Refining a minibinder against a STAS domain-containing protein

The target is a STAS domain-containing protein from Paraglaciecola.

Target sequence: MCITFTHEVDKANKLLICEVKGLVETSLDAEHLLKNVVKLAGKGQVKNVVVDVTELSIGYSSMHMANLMLTMQNEGWLVDIKIARIVEPKDNAQNLVGEMAEKYNLPIKNFDNRSDALIWLLFNK

Starting binder sequence: LKLTKEDIELIKKPMRVIAFVARKVANGGGSSRKWTLDDLARIQAHFKKALKEIVKERKKDEAENN

The two are predicted to dock like this:
């Protein structure tokens, strides 16, 4: 099983939409996925990203997750970008990602639906 | 009511988002549907709220000029 990653840029709304499926076995794999999202946003000249992770499983520890969050914060990977993550509400591992992102003051927020994600990204001032 | 240039831009953004979501809903006729009519309804409600605020502001301006 490998990771399936698909994306689309909507230029009219300056929005990157991603869908990621499979299993992230290591935090290094998570880092590579995140850096790819940031790279694609830069290429599309967009700052607002929706990532559907409802079919993505996390296979690395909360310790490695916290280390990744700290690295993102310290190295400024997300300085000029906002990421809305679409999650299954019952997915404890994905919920922990959202909680840690908030703890480390990262511009990442979880949503259980796409409309609330779009509202947060595009209309919330 | 006369809309300002800024009002027109504030209307255009929700309209573009509505058009985007509507296209996604319309094109997702397969068994795996990611964009829902509920998504469209929520975005439309947000736009209706924004339009209501613009109308309120223009009515206030008109009252002050009369």
């Amino acid at each position: 099983m490998c990771i399936t990653f698909t994306h689309e840029v909507d230029k009219a709304n300056k929005l990157l939409i991603c869908e990621v499926k499979g299993l992230v076995e290591t935090s290094l794999d998570a880092e590579h996925l995140l850096k790819n999202v940031v790279k694609l946003a830069g290429k599309g000249q967009v700052k607002n990203v929706v990532v559907d992770v409802t079919e993505l499983s996390i296979g690395y520890s909360s310790m490695h997750m916290a280390n990744l969050m700290l690295t993102m914060q310290n190295e400024g990977w997300l300085v000029d970008i906002k990421i809305a993550r679409i999650v299954e509400p019952k997915d404890n591992a994905q919920n922990l990602v959202g909680e840690m992102a908030e703890k480390y003051n990262l511009p990442i927020k979880n949503f259980d639906n796409r409309s609330d994600a779009l509202i947060w990204l595009l209309f919330n001032k | 009511l006369k809309l300002t240039k800024e009002d027109i831009e504030l209307i255009k953004k929700p309209m573009r988002v509505i058009a985007f979501v509507a296209r996604k809903v319309a094109n997702g006729g397969g068994s795996s549907r990611k964009w829902t009519l509920d998504d469209l309804a929520r975005i439309q409600a947000h736009f209706k709220k924004a339009l209501k605020e613009i109308v309120k502001e223009r009515k206030k301006d008109e009252a002050e000029n009369n």

All structures and outcomes described here are predictions from a model, and none has been checked by experiment.

The first trial swaps V to S at position 17 and D to L at position 39 of the binder, and is predicted to weaken binding. In the parent sequence, meaning the best design so far, V17 in the first helix rests against target F123, while D39 in the second helix hydrogen-bonds to the backbone of target S115. Serine offers less nonpolar surface, and the leucine side chain cannot hydrogen-bond. Either loss could matter, but the variant cannot be placed reliably on the target.

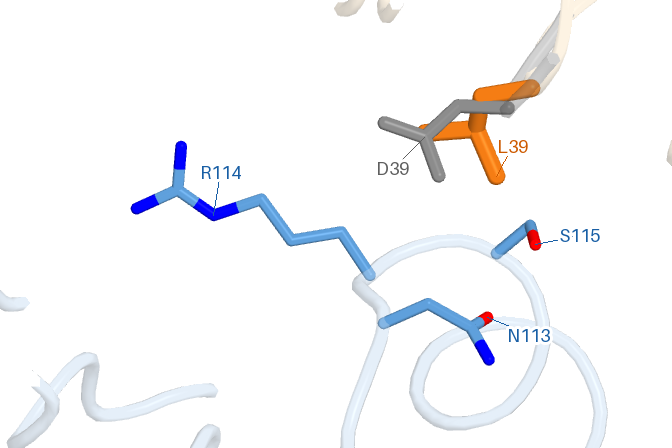
D to L at position 39, overlaid on the parent's pose, with the old side chain gray, the new one orange and target N113, R114 and S115 blue. Only one of the repeated predictions is pictured each time, with dashes for its possible hydrogen bonds; the text goes by what most predictions agree on, which may be fewer bonds.

The second trial swaps R to L at position 16 and K to N at position 24, and computed binding goes down. In the parent's first helix, R16 hydrogen-bonds to the backbone of target A12, and K24 forms a salt bridge with target E8. The variant has no dependable bound structure, so the loss of these polar links is only a likely cause.

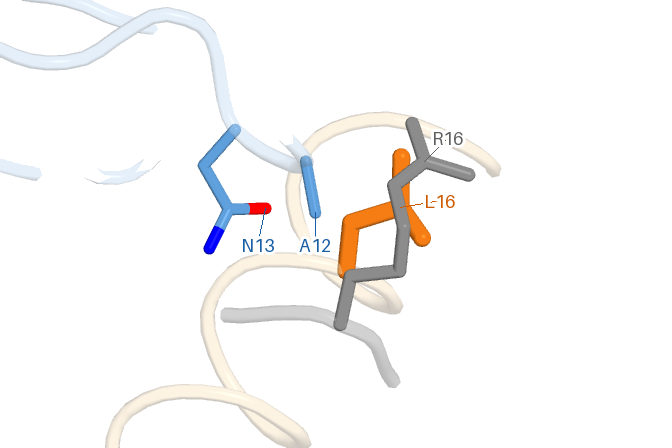
R to L at position 16, beside target A12 and N13.

The third trial swaps K to H at position 24 and K to Y at position 34. Predicted affinity is lower. Binder K24 pairs with target E8, and K34, in the loop between the helices, with target E19 and E55. Neither replacement carries a full positive charge, which may explain why the model finds no clear binding arrangement.

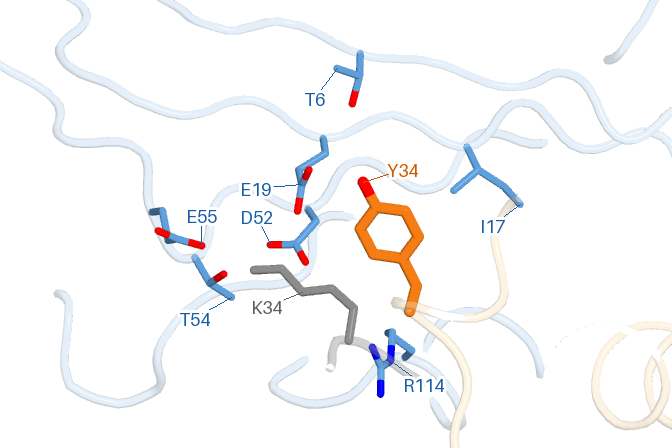
K to Y at position 34, with target residues including E19, E55 and R114.

The fourth trial, R to M at position 16 and V to L at position 21, is predicted to impair binding. Methionine cannot donate arginine's hydrogen bond to target A12. Binder V21 only grazes target L118, and the variant's placement is too uncertain to show whether leucine reaches further.

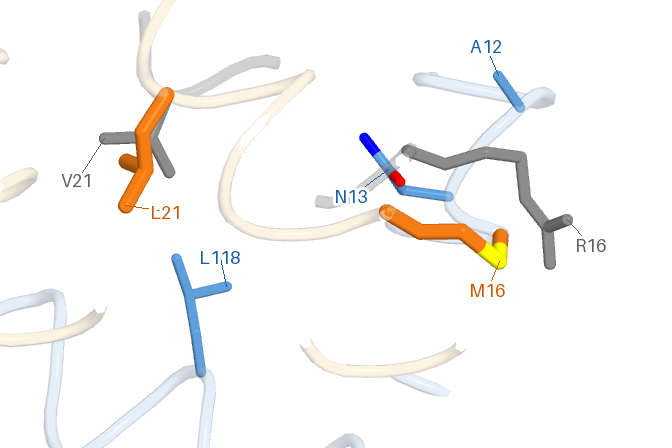
R to M at position 16 and V to L at position 21, with target A12, N13 and L118.

The fifth trial swaps K to Q at position 34 and D to N at position 39, and the modelled interface deteriorates. Both side chains stay polar but lose their charge. This would remove the salt bridges to target E19 and E55 and might alter the hydrogen bond to target S115, though no trustworthy complex emerges to confirm it.

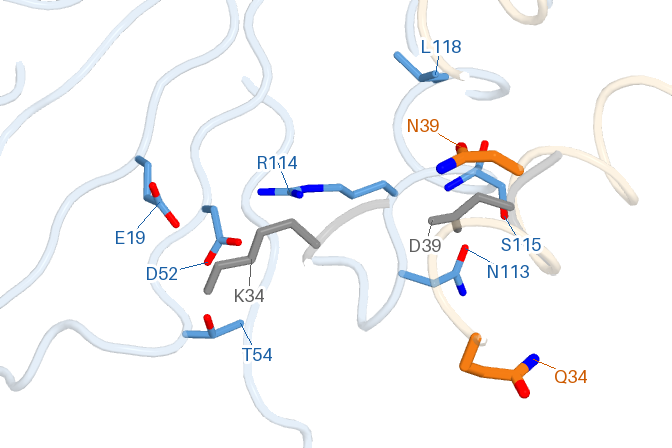
K to Q at position 34 and D to N at position 39, overlaid on the parent's pose near target E19, R114 and S115.

In the sixth trial, with R to H at position 23 and K to M at position 34, computed binding falls. Binder R23 forms a salt bridge with target D10, so both swaps take positive charge away from acidic partners. That is a plausible cause, although the variant's position on the target is unresolved.

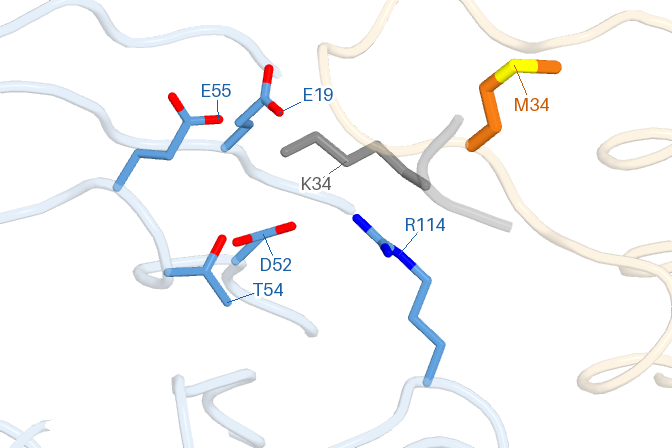
K to M at position 34, near target E19, E55 and R114.

The seventh trial swaps W to F at position 35 and A to K at position 45, and is predicted to weaken binding. W35 in the binder's loop lies against target R114 and L118, whereas A45 has no lasting target contact. A smaller ring may cover that patch less well, but the model offers no firm geometry. The starting design remains the parent sequence.

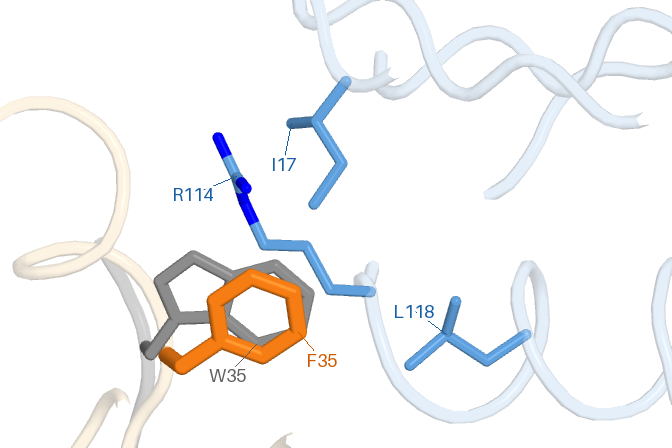
W to F at position 35, with target I17, R114 and L118.

The eighth trial swaps M to K at position 15 and G to S at position 29, and is predicted to improve binding. Neither position, one in the first helix and one in the loop, steadily touches the target before or after, and binder V17 loses a backbone hydrogen bond to target N13. The contacts do not explain the gain. Both swaps are carried forward.

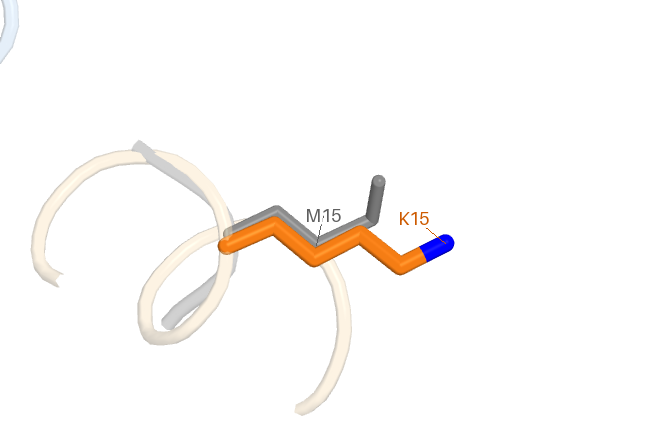
M to K at position 15, with no target residue near enough to draw.

The ninth trial swaps L to E at position 37 and Q to K at position 44, and predicted affinity is lower. Neither of these second-helix residues has a stable target contact in the parent, and the variant cannot be placed with confidence, so the cause is unclear. The swaps are dropped.

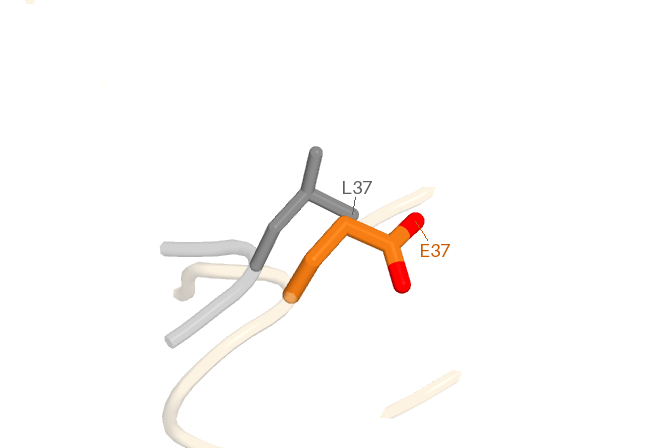
L to E at position 37, with no target residue in drawing range.

The tenth trial swaps L to E at position 10 and P to Y at position 14, and computed binding goes up sharply. Binder L10 has no steady partner, but its replacement E10 forms a salt bridge with target K125. Where proline meets only target F123, Y14 covers both I119 and F123. A broad aromatic ring plausibly suits this hydrophobic patch, and removing proline may also steady the first helix. Elsewhere, binder H46 gains a hydrogen bond to target D116. The swaps cannot be credited separately, and both enter the parent sequence.

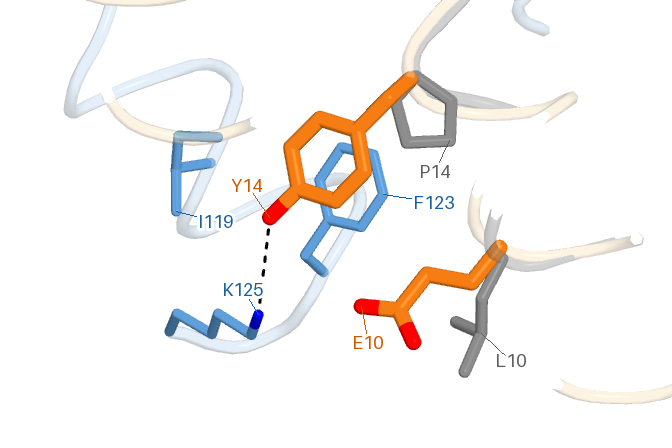
P to Y at position 14 and L to E at position 10, with target I119, F123 and K125.

The eleventh trial, V to I at position 21 and I to F at position 43, is predicted to strengthen binding. Binder I21 settles against target L118, which valine hardly reaches. At position 43, isoleucine touches only target I119, while phenylalanine spans S115, I119 and F123 and makes a backbone hydrogen bond to S115 as binder D39 loses its own. The larger side chains probably fill the interface more completely, and both are kept.

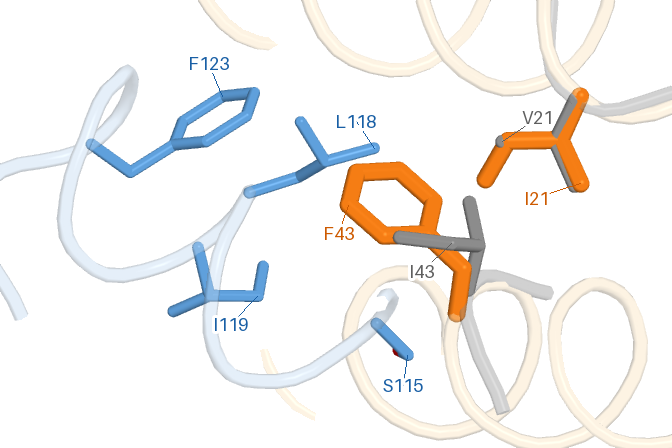
I to F at position 43 and V to I at position 21, with target S115, L118, I119 and F123.

The twelfth trial swaps I to M at position 21 and D to A at position 39, and predicted affinity is essentially unchanged. Methionine preserves the contact with target L118. Alanine gives up aspartate's contact with target R114 and only brushes S115. Unless the effects cancel, both positions seem to allow some variation. The parent sequence stays as it is.

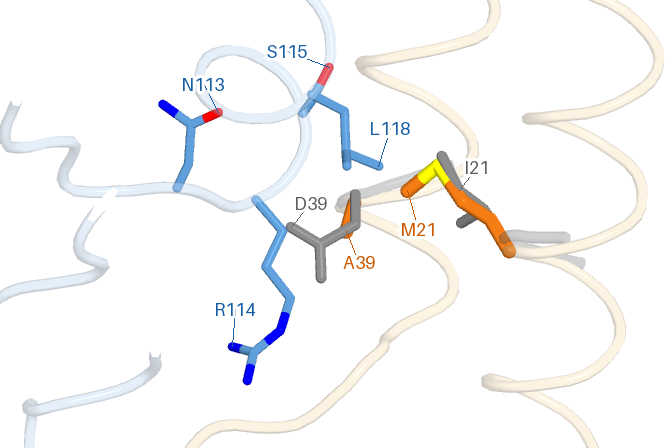
D to A at position 39 and I to M at position 21, with target N113, R114, S115 and L118.

The thirteenth trial swaps E to L at position 10 and W to F at position 35, and the modelled interface deteriorates. Binder L10 touches target F123 but cannot keep the salt bridge to K125, while binder F35 meets target R114 and L118 as tryptophan does. The lost charge pair, the smaller ring or both may be responsible, and neither swap is kept.

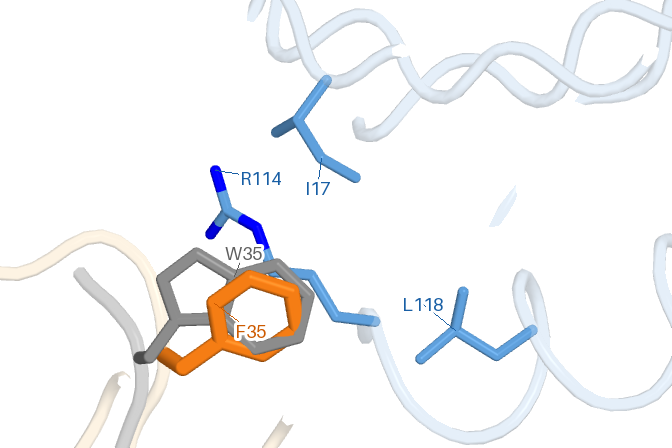
W to F at position 35, beside target I17, R114 and L118.

The fourteenth trial swaps V to I at position 17 and D to Y at position 39, and computed binding goes down steeply. Isoleucine adds a contact with target L122, and tyrosine adds contacts with target N113 and S115. However, the salt bridges from binder E10 to target K125 and from binder R23 to target D10 disappear. The extra bulk may shift the binder enough to break distant links, and the variant is set aside.

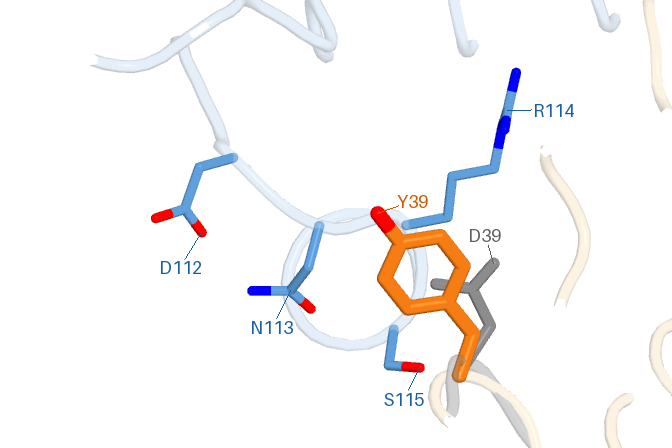
D to Y at position 39, with target D112, N113, R114 and S115.

The fifteenth trial swaps Y to S at position 14 and F to A at position 43. Predicted affinity is much lower. The small side chains give up nearly all the packing of the two rings against target I119 and F123. Hydrogen bonds from binder Y14 to target K125 and from binder H46 to target D116 also go. New contacts elsewhere apparently cannot compensate, and the parent sequence stands.

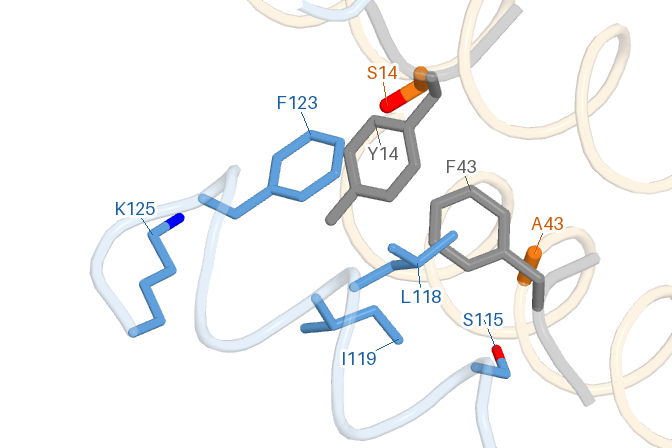
F to A at position 43 and Y to S at position 14, with target S115, I119, F123 and K125.

The sixteenth trial, Y to G at position 14 and F to L at position 43, is predicted to impair binding severely. Leucine still reaches target I119, but target F123 loses both rings and is scarcely touched by glycine, which may also loosen the helix. The links from binder E10 and H46 to target K125 and D116 are lost too. Both swaps are discarded.

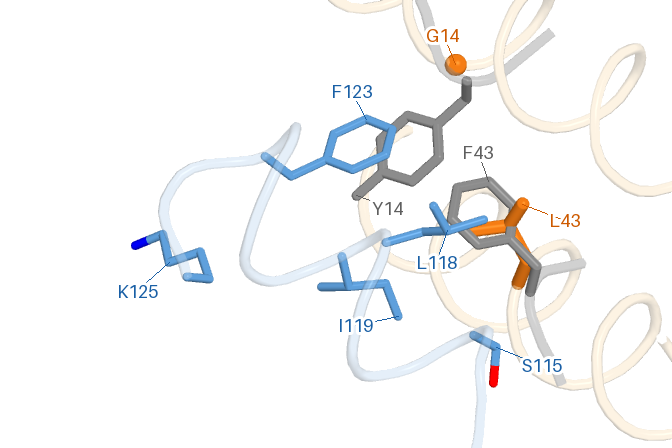
F to L at position 43 and Y to G at position 14, with target S115, I119, F123 and K125.

The seventeenth trial swaps K to L at position 34 and F to L at position 43, and is predicted to weaken binding. By now binder K34 has no salt bridges and merely skims target R114, as does its replacement. Binder L43 retains target S115 and I119 but misses F123. That loss is the likelier cause, though it is not isolated, and a new salt bridge from binder R33 to target E88 does not offset it.

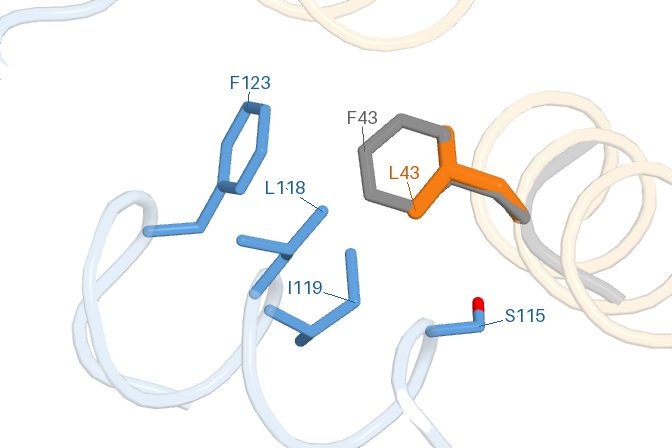
F to L at position 43, with target S115, L118, I119 and F123.

The best design is therefore that of the eleventh trial, carrying E10, Y14, K15, I21, S29 and F43. Its interface is modelled with confidence, and its predicted binding is far better than at the start.

Final binder sequence: LKLTKEDIEEIKKYKRVIAFIARKVANGSGSSRKWTLDDLARFQAHFKKALKEIVKERKKDEAENN

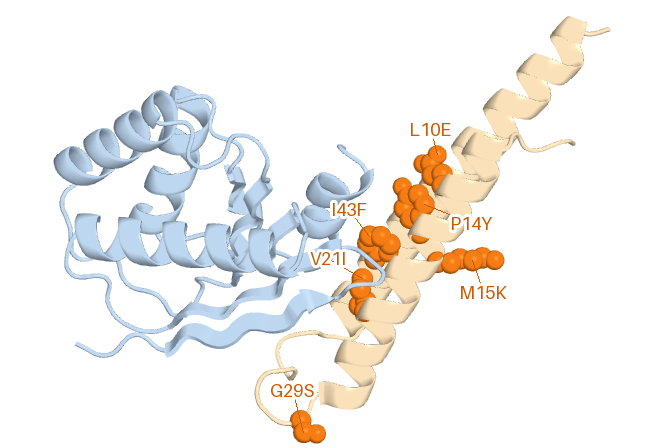
The final complex, with the target pale blue, the binder pale orange and the side chains that differ from the start as orange spheres.

The predictions favor a binder that covers the target's hydrophobic helical face at L118, I119 and F123. This means aromatic rings at binder positions 14 and 43, isoleucine or methionine at 21, and retention of V17 and W35. Around that core they favor complementary polar groups, with binder E10, R23, K24 and H46 facing target K125, D10, E8 and D116, respectively. Because the swaps come in pairs, each preference is an inference. With that caution, the predictions argue against shrinking the aromatic side chains, removing the paired charges, or adding bulk at positions 17 and 39 together.